The starting design was a 122-residue nanobody directed against an antibiotic biosynthesis monooxygenase from Pseudonocardiaceae. Structures and binding effects alike were computational predictions, and no experimental measurements were used. Residues were numbered sequentially along each chain, rather than by an antibody convention.

Target sequence: MAVRMTLTMQVGTTDADEFITRCRPAADYAATVEGCLGQAITARDLADGVTEFVITSDWTDRESFHRFETSEEQDRVTAPLAALRRSARMELAEIGAQQ

Starting nanobody: QVQLVESGGGSVQAGGSLRLSCAASGSGFILGVAGWYRQAPGKQRELVAAITGDGRTKYADFVKGRFTISRDNAKNTVYLQMNSLKPEDTAVYYCKAFISGIGELLVQRAYWGQGTQVTVSS

A model of the two together, with the target as the first chain:
């Protein structure tokens, strides 16, 4: 069953350009994994100088996402994001084939 | 609609070379991360090589310097130069590429080619 990961993060607006630059190695790594079907990053400005980033990625099944999520390379490419983000929330939901 | 079309497969003797091409047809898109995968009969599909939009590369361990992935962004084409071919390289080779619309920040979907046969005889 295909799954969608949704990761919502908040970042200071003055850090937003650097944050998206730091997201690219992680997006690139995900794109090299066979089970990755697609990705999207969107952003919107909130009050008080905060920008909210929403990253989605679609995977062929939970197992393919789990291998990606627990990989050492994923840990390495995402580590630089921690210095800029103020919060993070991840959700995983089944999509596609059940419809 | 974007299609990925592989070419350059065929039969060679061990030690020979082939160059695979993967061309993305159409317009109004950006070709992102692309790569080559292979599947031999009875085996799982495996990564051979990948290349990012800005040219950074990744190779499977079995490649051991024999293959080189490259891209020509003006032609929306990705290449795999395969040198020193061995019988165990025999497989169907598939191109996979992420494609996004022009002006979209990071909205991309994966496409697969139909595959091209590579056969290496001893």
């Amino acid at each position: 069953m295909a799954v969608r990961m949704t990761l919502t993060m908040q970042v200071g607006t003055t850090d937003a350009d650097e944050f998206i630059t730091r997201c690219r190695p992680a997006a690139d790594y995900a794109a090299t994994v066979e089970g990755c079907l697609g990705q999207a990053i969107t952003a919107r400005d909130l009050a008080d100088g905060v920008t909210e980033f929403v990253i989605t990625s679609d995977w062929t099944d939970r197992e393919s996402f789990h291998r990606f999520e627990t990989s050492e390379e994923q840990d390495r490419v995402t580590a630089p994001l921690a210095a800029l983000r103020r919060s993070a929330r991840m959700e995983l939901a089944e999509i596609g084939a059940q419809q | 609609q974007v299609q990925l079309v592989e070419s350059g497969g065929g039969s060679v003797q061990a030690g020979g070379s082939l160059r695979l091409s993967c061309a993305a047809s159409g317009s109004g898109f950006i070709l992102g991360v692309a790569g080559w995968y292979r599947q031999a009969p009875g085996k799982q599909r495996e990564l051979v090589a990948a290349i990012t939009g800005d040219g950074r590369t990744k190779y499977a361990d079995f490649v051991k310097g024999r293959f080189t992935i490259s891209r020509d962004n003006a032609k929306n084409t990705v290449y795999l130069q395969m040198n020193s071919l061995k019988p165990e390289d025999t497989a169907v080779y598939y191109c996979k590429a992420f494609i996004s619309g022009i002006g979209e920040l990071l909205v991309q979907r994966a496409y697969w080619g139909q595959g091209t046969q590579v056969t290496v005889s001893s």

The nanobody sat across a helix, a loop and a strand of the target. Its V33 (CDR1) and A50, T52 and R56 (CDR2) met the helix at target D28, A31 and T32. Its framework residues Y37, R45 and W112 gathered around target E34 in the loop, while K96 of CDR3 hydrogen-bonded to the loop's backbone and F98 rested against target A31 and C36. Further along CDR3, L106, Q108 and A110 formed backbone hydrogen bonds with target I41, Q39 and L37, in the manner of paired β-strands. Each mutant of the nanobody was compared with the parent sequence, meaning the best design up to that point.

For the mutant combining R56→Y, L106→I and A110→P, the verdict was a large predicted loss of affinity. No reliable binding geometry emerged. In the parent, R56 had formed a salt bridge with target D28, and L106 and A110 had paired with the target strand. Tyrosine lacks the charge and proline cannot donate a backbone hydrogen bond, but the three effects could not be separated.

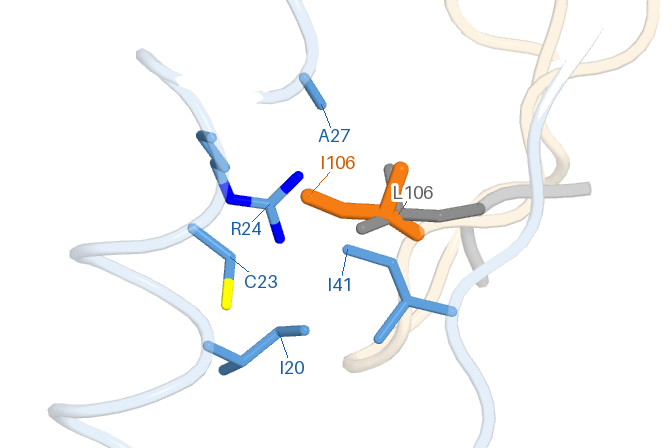
L106→I near target I20 and I41, with the old side chain in gray, the new one in orange and target residues in blue. These views use one predicted model apiece and draw its polar contacts as dashes; the description keeps to bonds found in a majority of the models.

When the binder carried V33→T, L105→F and Q108→L, its predicted affinity fell sharply, and its placement became uncertain. V33 had lain against target D28 and A31, L105 had only grazed target I20 and I41, and Q108 had bonded to the backbone of target Q39. A hydroxyl beside the methyl group of A31 may have been unfavorable, although the other substitutions could equally have been responsible.

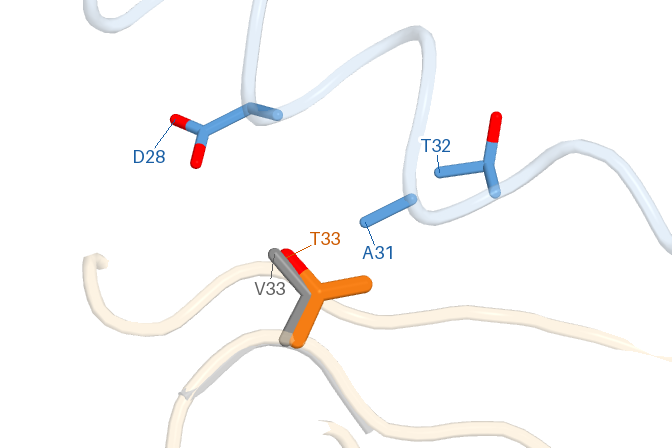
V33→T beside target D28, A31 and T32.

The mutant V33→E, F98→L and Q108→S gave a large predicted loss, with no dependable model of the complex. It altered both hydrophobic side chains that had covered target A31, as well as a strand-pairing residue. Glutamate at position 33 would have brought a negative charge close to target D28, a plausible but untested cause.

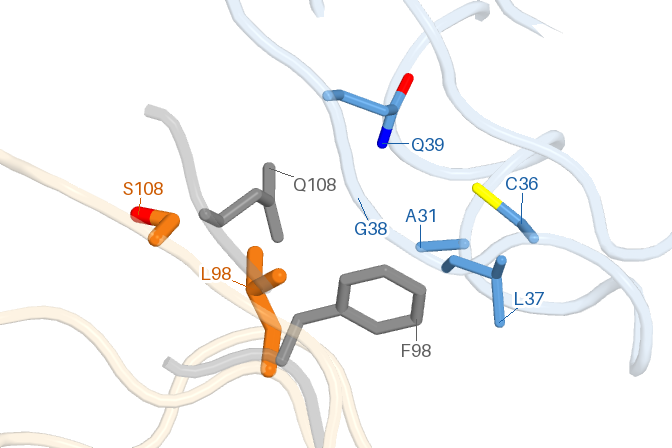
Q108→S and F98→L laid onto the parent's pose, near target A31, C36 and Q39.

K58→L, in CDR2, was assessed alone and judged neutral for predicted affinity. The lysine had brushed target Y29 and T32, whereas leucine settled against T32. This added nonpolar contact brought no evident benefit, and the lysine was retained.

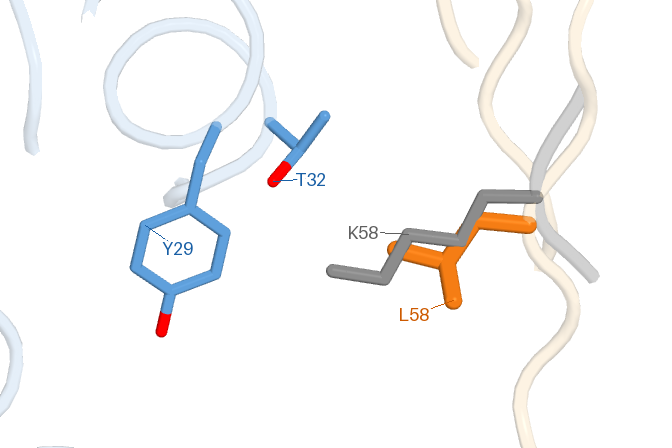
K58→L beside target Y29 and T32.

With F98→S in the binder, predicted affinity dropped steeply, and the nanobody could no longer be placed with confidence. The phenyl ring had spanned target A31 and C36, where the helix gave way to the loop. Serine was presumably too small and polar to cover this patch.

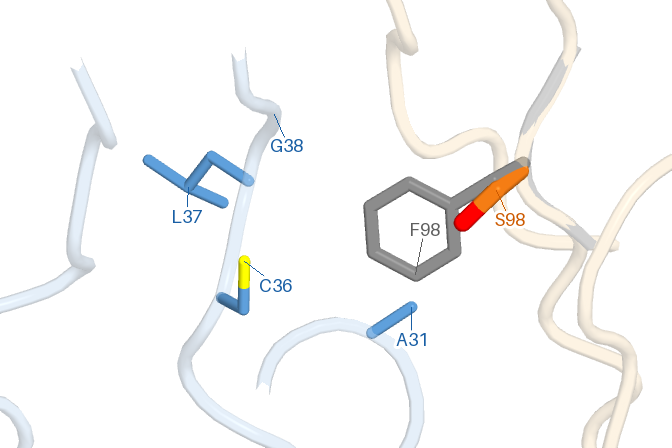
F98→S near target A31, C36, L37 and G38.

The mutant L106→V showed a predicted loss. Valine kept the backbone hydrogen bond to target I41 but gave up leucine's side-chain contacts with target I20 and I41, and the neighboring binder V107 lost its contact with target A40. The shorter side chain, branched close to the backbone, may have disturbed how this stretch of CDR3 sat.

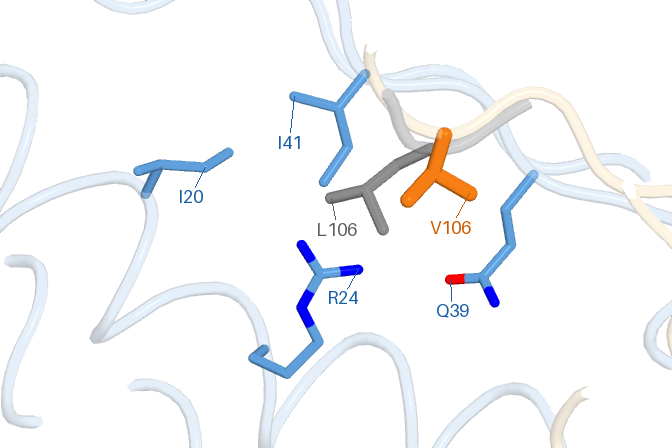
L106→V near target I20, Q39 and I41.

For F98→L, L106→F and R109→K together, the predicted verdict was neutral. L98 still touched target A31 but no longer C36, and F106 preserved all of leucine's contacts. R109 had formed a salt bridge with target D58 while lying near the like-charged target R4; lysine did neither and merely skimmed target L37 and G38. Each substitution may have been tolerated, or their effects may have cancelled.

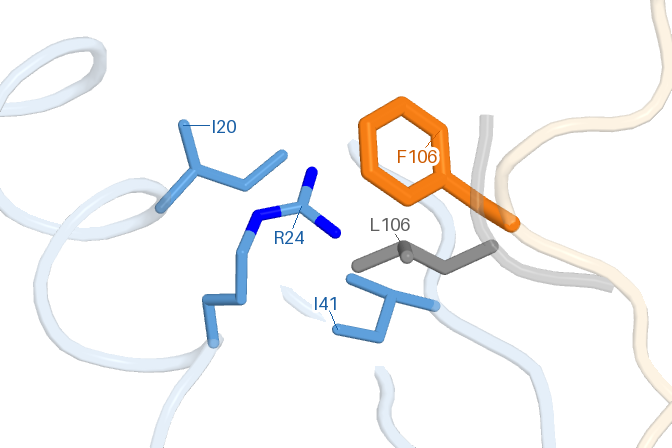
L106→F near target I20, R24 and I41.

When L106→G, V107→T and R109→Y were introduced, affinity was predicted to fall. Glycine retained only the backbone bond to target I41, and threonine lay against target A40 as valine had, though with a more polar surface. Tyrosine exchanged both of arginine's charge interactions for a glancing contact with target L37 and G38.

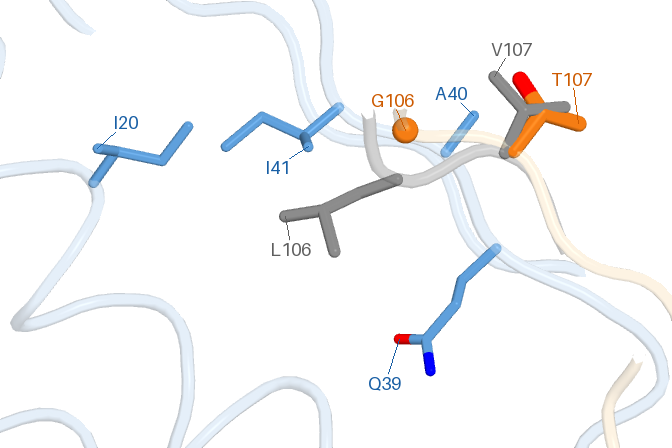
L106→G and V107→T near target I20, A40 and I41.

The mutant G101→D, L106→G and R109→Y gave a predicted gain and became the parent sequence. G106 and Y109 behaved as in the preceding mutant, and CDR3 position 101 made no persistent target contact before or after. Binder F98 gained a contact with target G38, while binder R45 lost its packing against target E34. The reversal from the preceding mutant therefore lay in keeping V107, adding D101, or both, and the contacts did not distinguish these possibilities.

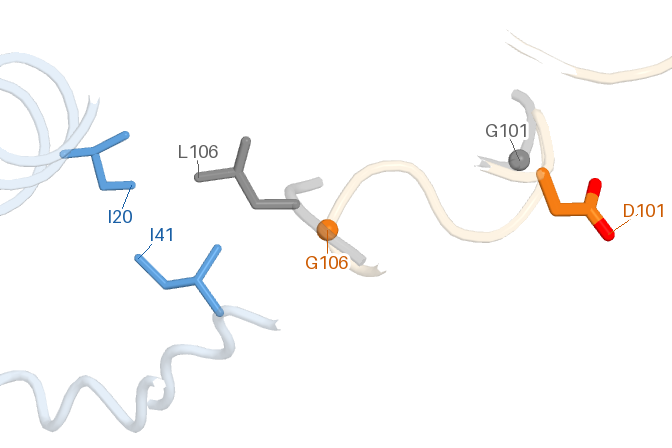
L106→G and G101→D, with target I20 and I41.

For R56→P, L105→P and G106→L, the verdict was a predicted gain, and all three were carried forward. The restored leucine added side-chain contact with target I41 to the backbone bond. P56 gave up the salt bridge to target D28, which was evidently dispensable in this combination, and position 105 remained out of steady contact. The prolines may have stiffened their loops, but no single substitution could be credited.

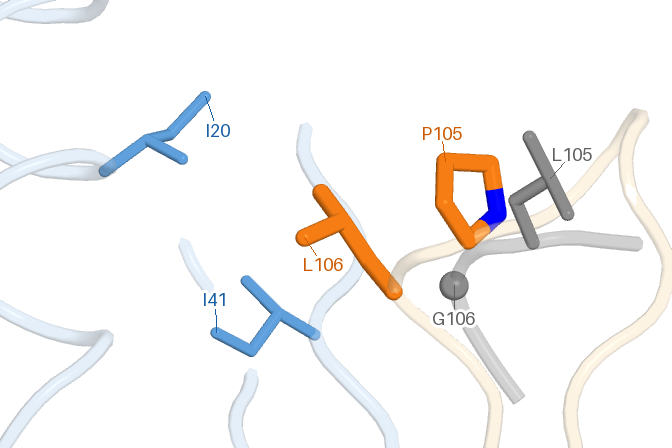
G106→L and L105→P, with target I20 and I41.

Once the binder carried A50→P, L106→R and Y109→F, its predicted affinity fell markedly. The contacts explained little: P50 still met target T32, R106 kept the backbone bond and touched both target I20 and I41, and F109 was as peripheral as tyrosine. A hydrogen bond that binder K58 had by then formed with target T32 disappeared. Proline within a nanobody strand, or a charge beside two isoleucines, may have been costly.

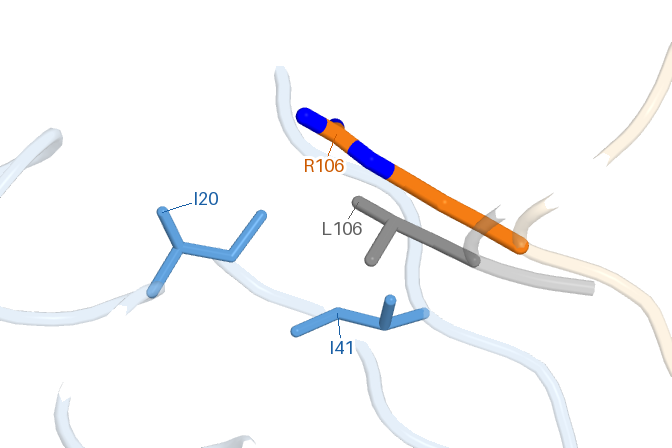
L106→R beside target I20 and I41.

The mutant F98→K produced a large predicted loss and no trustworthy binding arrangement. Lysine was long enough to offer some nonpolar surface, but would have brought a charge to the patch at target A31 and C36. Together with the serine result, this suggested that the site required a hydrophobic side chain.

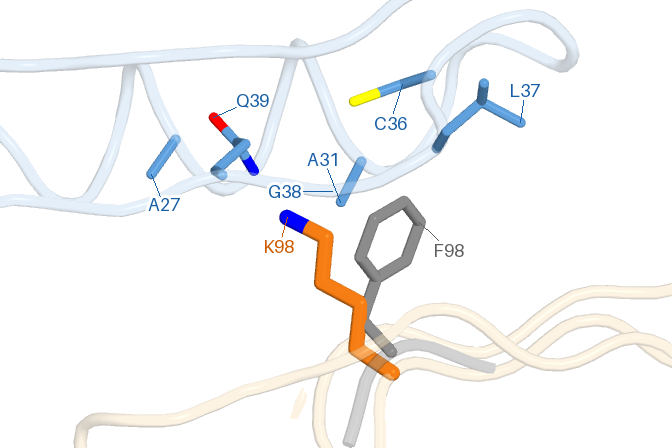
F98→K laid onto the parent's pose, near target A31, C36 and G38.

A34→V, in CDR1, was judged a predicted gain and entered the parent sequence. Neither side chain made lasting contact with the target, so the interface contacts did not account for the result. Valine may have filled space within the nanobody and steadied the adjacent binder V33.

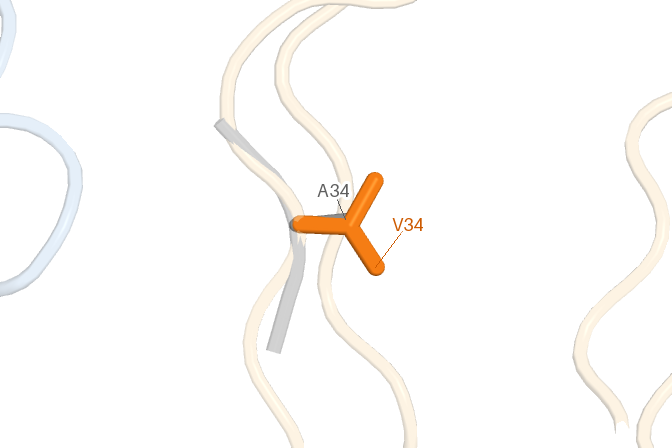
A34→V, with no target residue close enough to be drawn.

With V33→F, K96→L and L106→M, the binder's affinity was expected to fall steeply, and its position on the target was unresolved. Leucine could not reproduce the hydrogen bonds from K96 to the backbone of target V33, E34 and C36. Phenylalanine also added bulk where valine had met the helix, and methionine changed the side chain facing target I41, so the cause remained ambiguous.

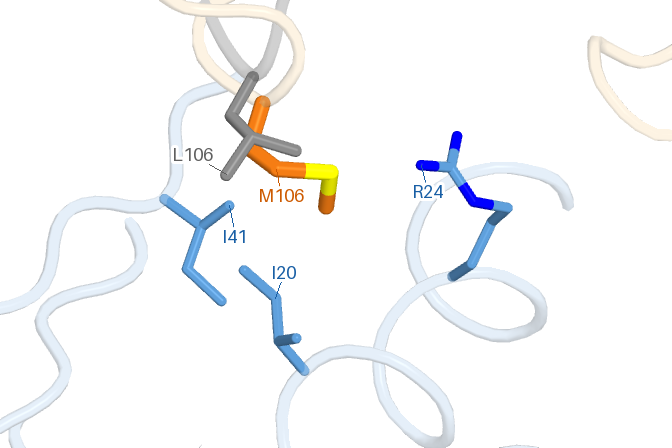
L106→M near target I20, R24 and I41.

The mutant T52→N, F98→L and Y109→L left predicted affinity about level, and the parent was kept. N52 lay against target D28 as threonine had, L98 again reached target A31 but not C36, and L109 remained marginal. Binder V33 gained a contact with target T32, while binder K58 lost its hydrogen bond to that residue. Leucine thus again appeared an adequate hydrophobic replacement at position 98.

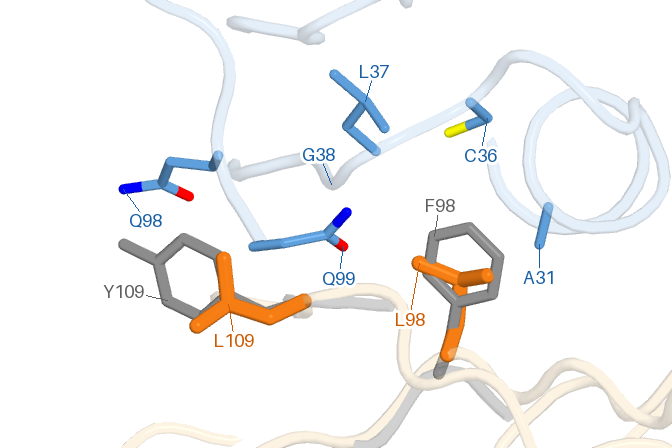
F98→L and Y109→L near target A31, C36, L37 and G38.

For L106→I alone, the verdict was a large predicted loss. Isoleucine kept both the backbone bond and the side-chain contact with target I41, so the contacts did not explain it. Since valine had also fared worse, whereas glycine had appeared in an improved mutant, branching at the β-carbon seemed a likelier liability than small size.

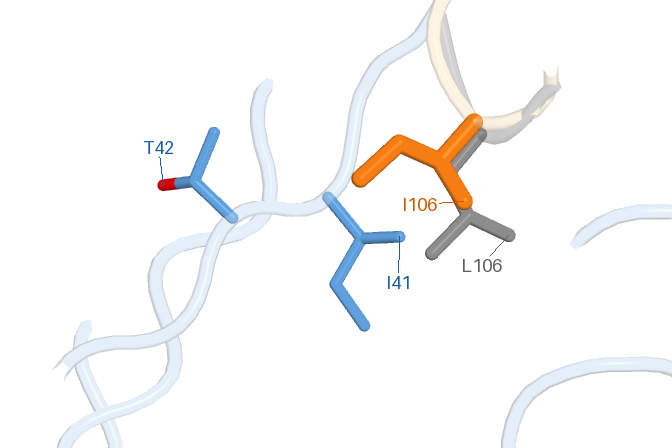
L106→I beside target I41 and T42.

When the binder carried V33→I, F98→I and Y109→Q, predicted affinity declined sharply and no credible complex was obtained. Y109 had scarcely touched the target, whereas V33 and F98 had shared target A31. Both isoleucines preserved hydrophobicity, which hinted that shape also mattered there, although neither was tested alone.

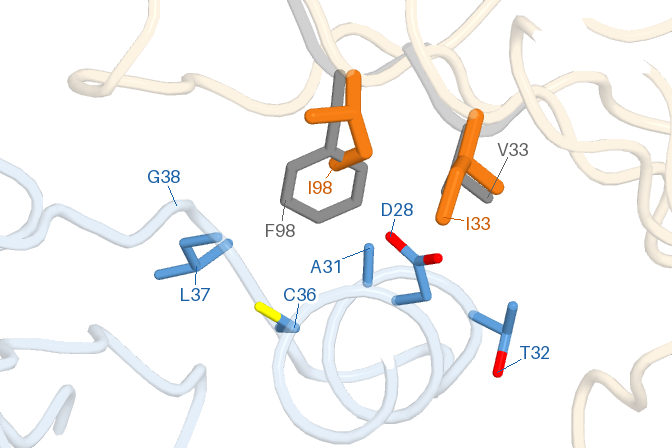
V33→I and F98→I near target D28, A31, T32 and C36.

The best design overall was the parent established by A34→V. It also carried R56→P, G101→D, L105→P and R109→Y, with leucine restored at position 106. Its interface was modelled with confidence, and its predicted binding was far better than that of the start.

Final nanobody: QVQLVESGGGSVQAGGSLRLSCAASGSGFILGVVGWYRQAPGKQRELVAAITGDGPTKYADFVKGRFTISRDNAKNTVYLQMNSLKPEDTAVYYCKAFISDIGEPLVQYAYWGQGTQVTVSS

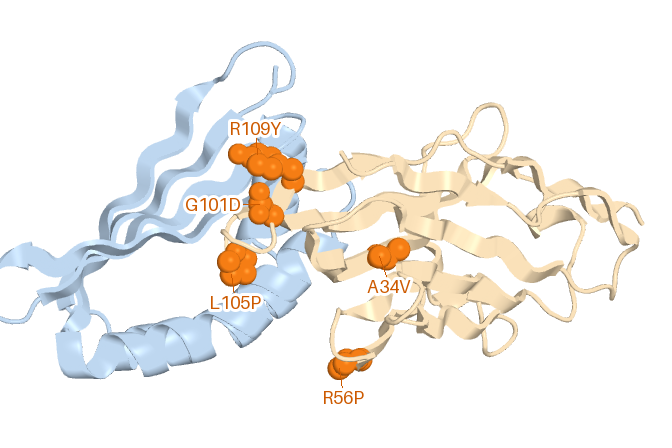
The whole final complex, with the target in pale blue, the binder in pale orange and side chains that differ from the start as orange spheres.

Taken together, the predictions favored a binder that paired with the target strand through the backbones of positions 106, 108 and 110, with V107 against target A40. Leucine suited position 106, beside target I41, whereas valine and isoleucine were disfavored. Position 98 called for a hydrophobic side chain over target A31, either phenylalanine or, in some combinations, leucine; serine and lysine were to be avoided. Binder V33 on the helix and K96 on the loop backbone were best retained, since every mutant altering them lost a credible complex, although always alongside other substitutions. Binder Y37, R45 and W112 surrounded target E34 but were never varied. The salt bridges from positions 56 and 109 were not required, and the predictions favored keeping the central contacts intact while varying residues at the rim of the interface or behind it.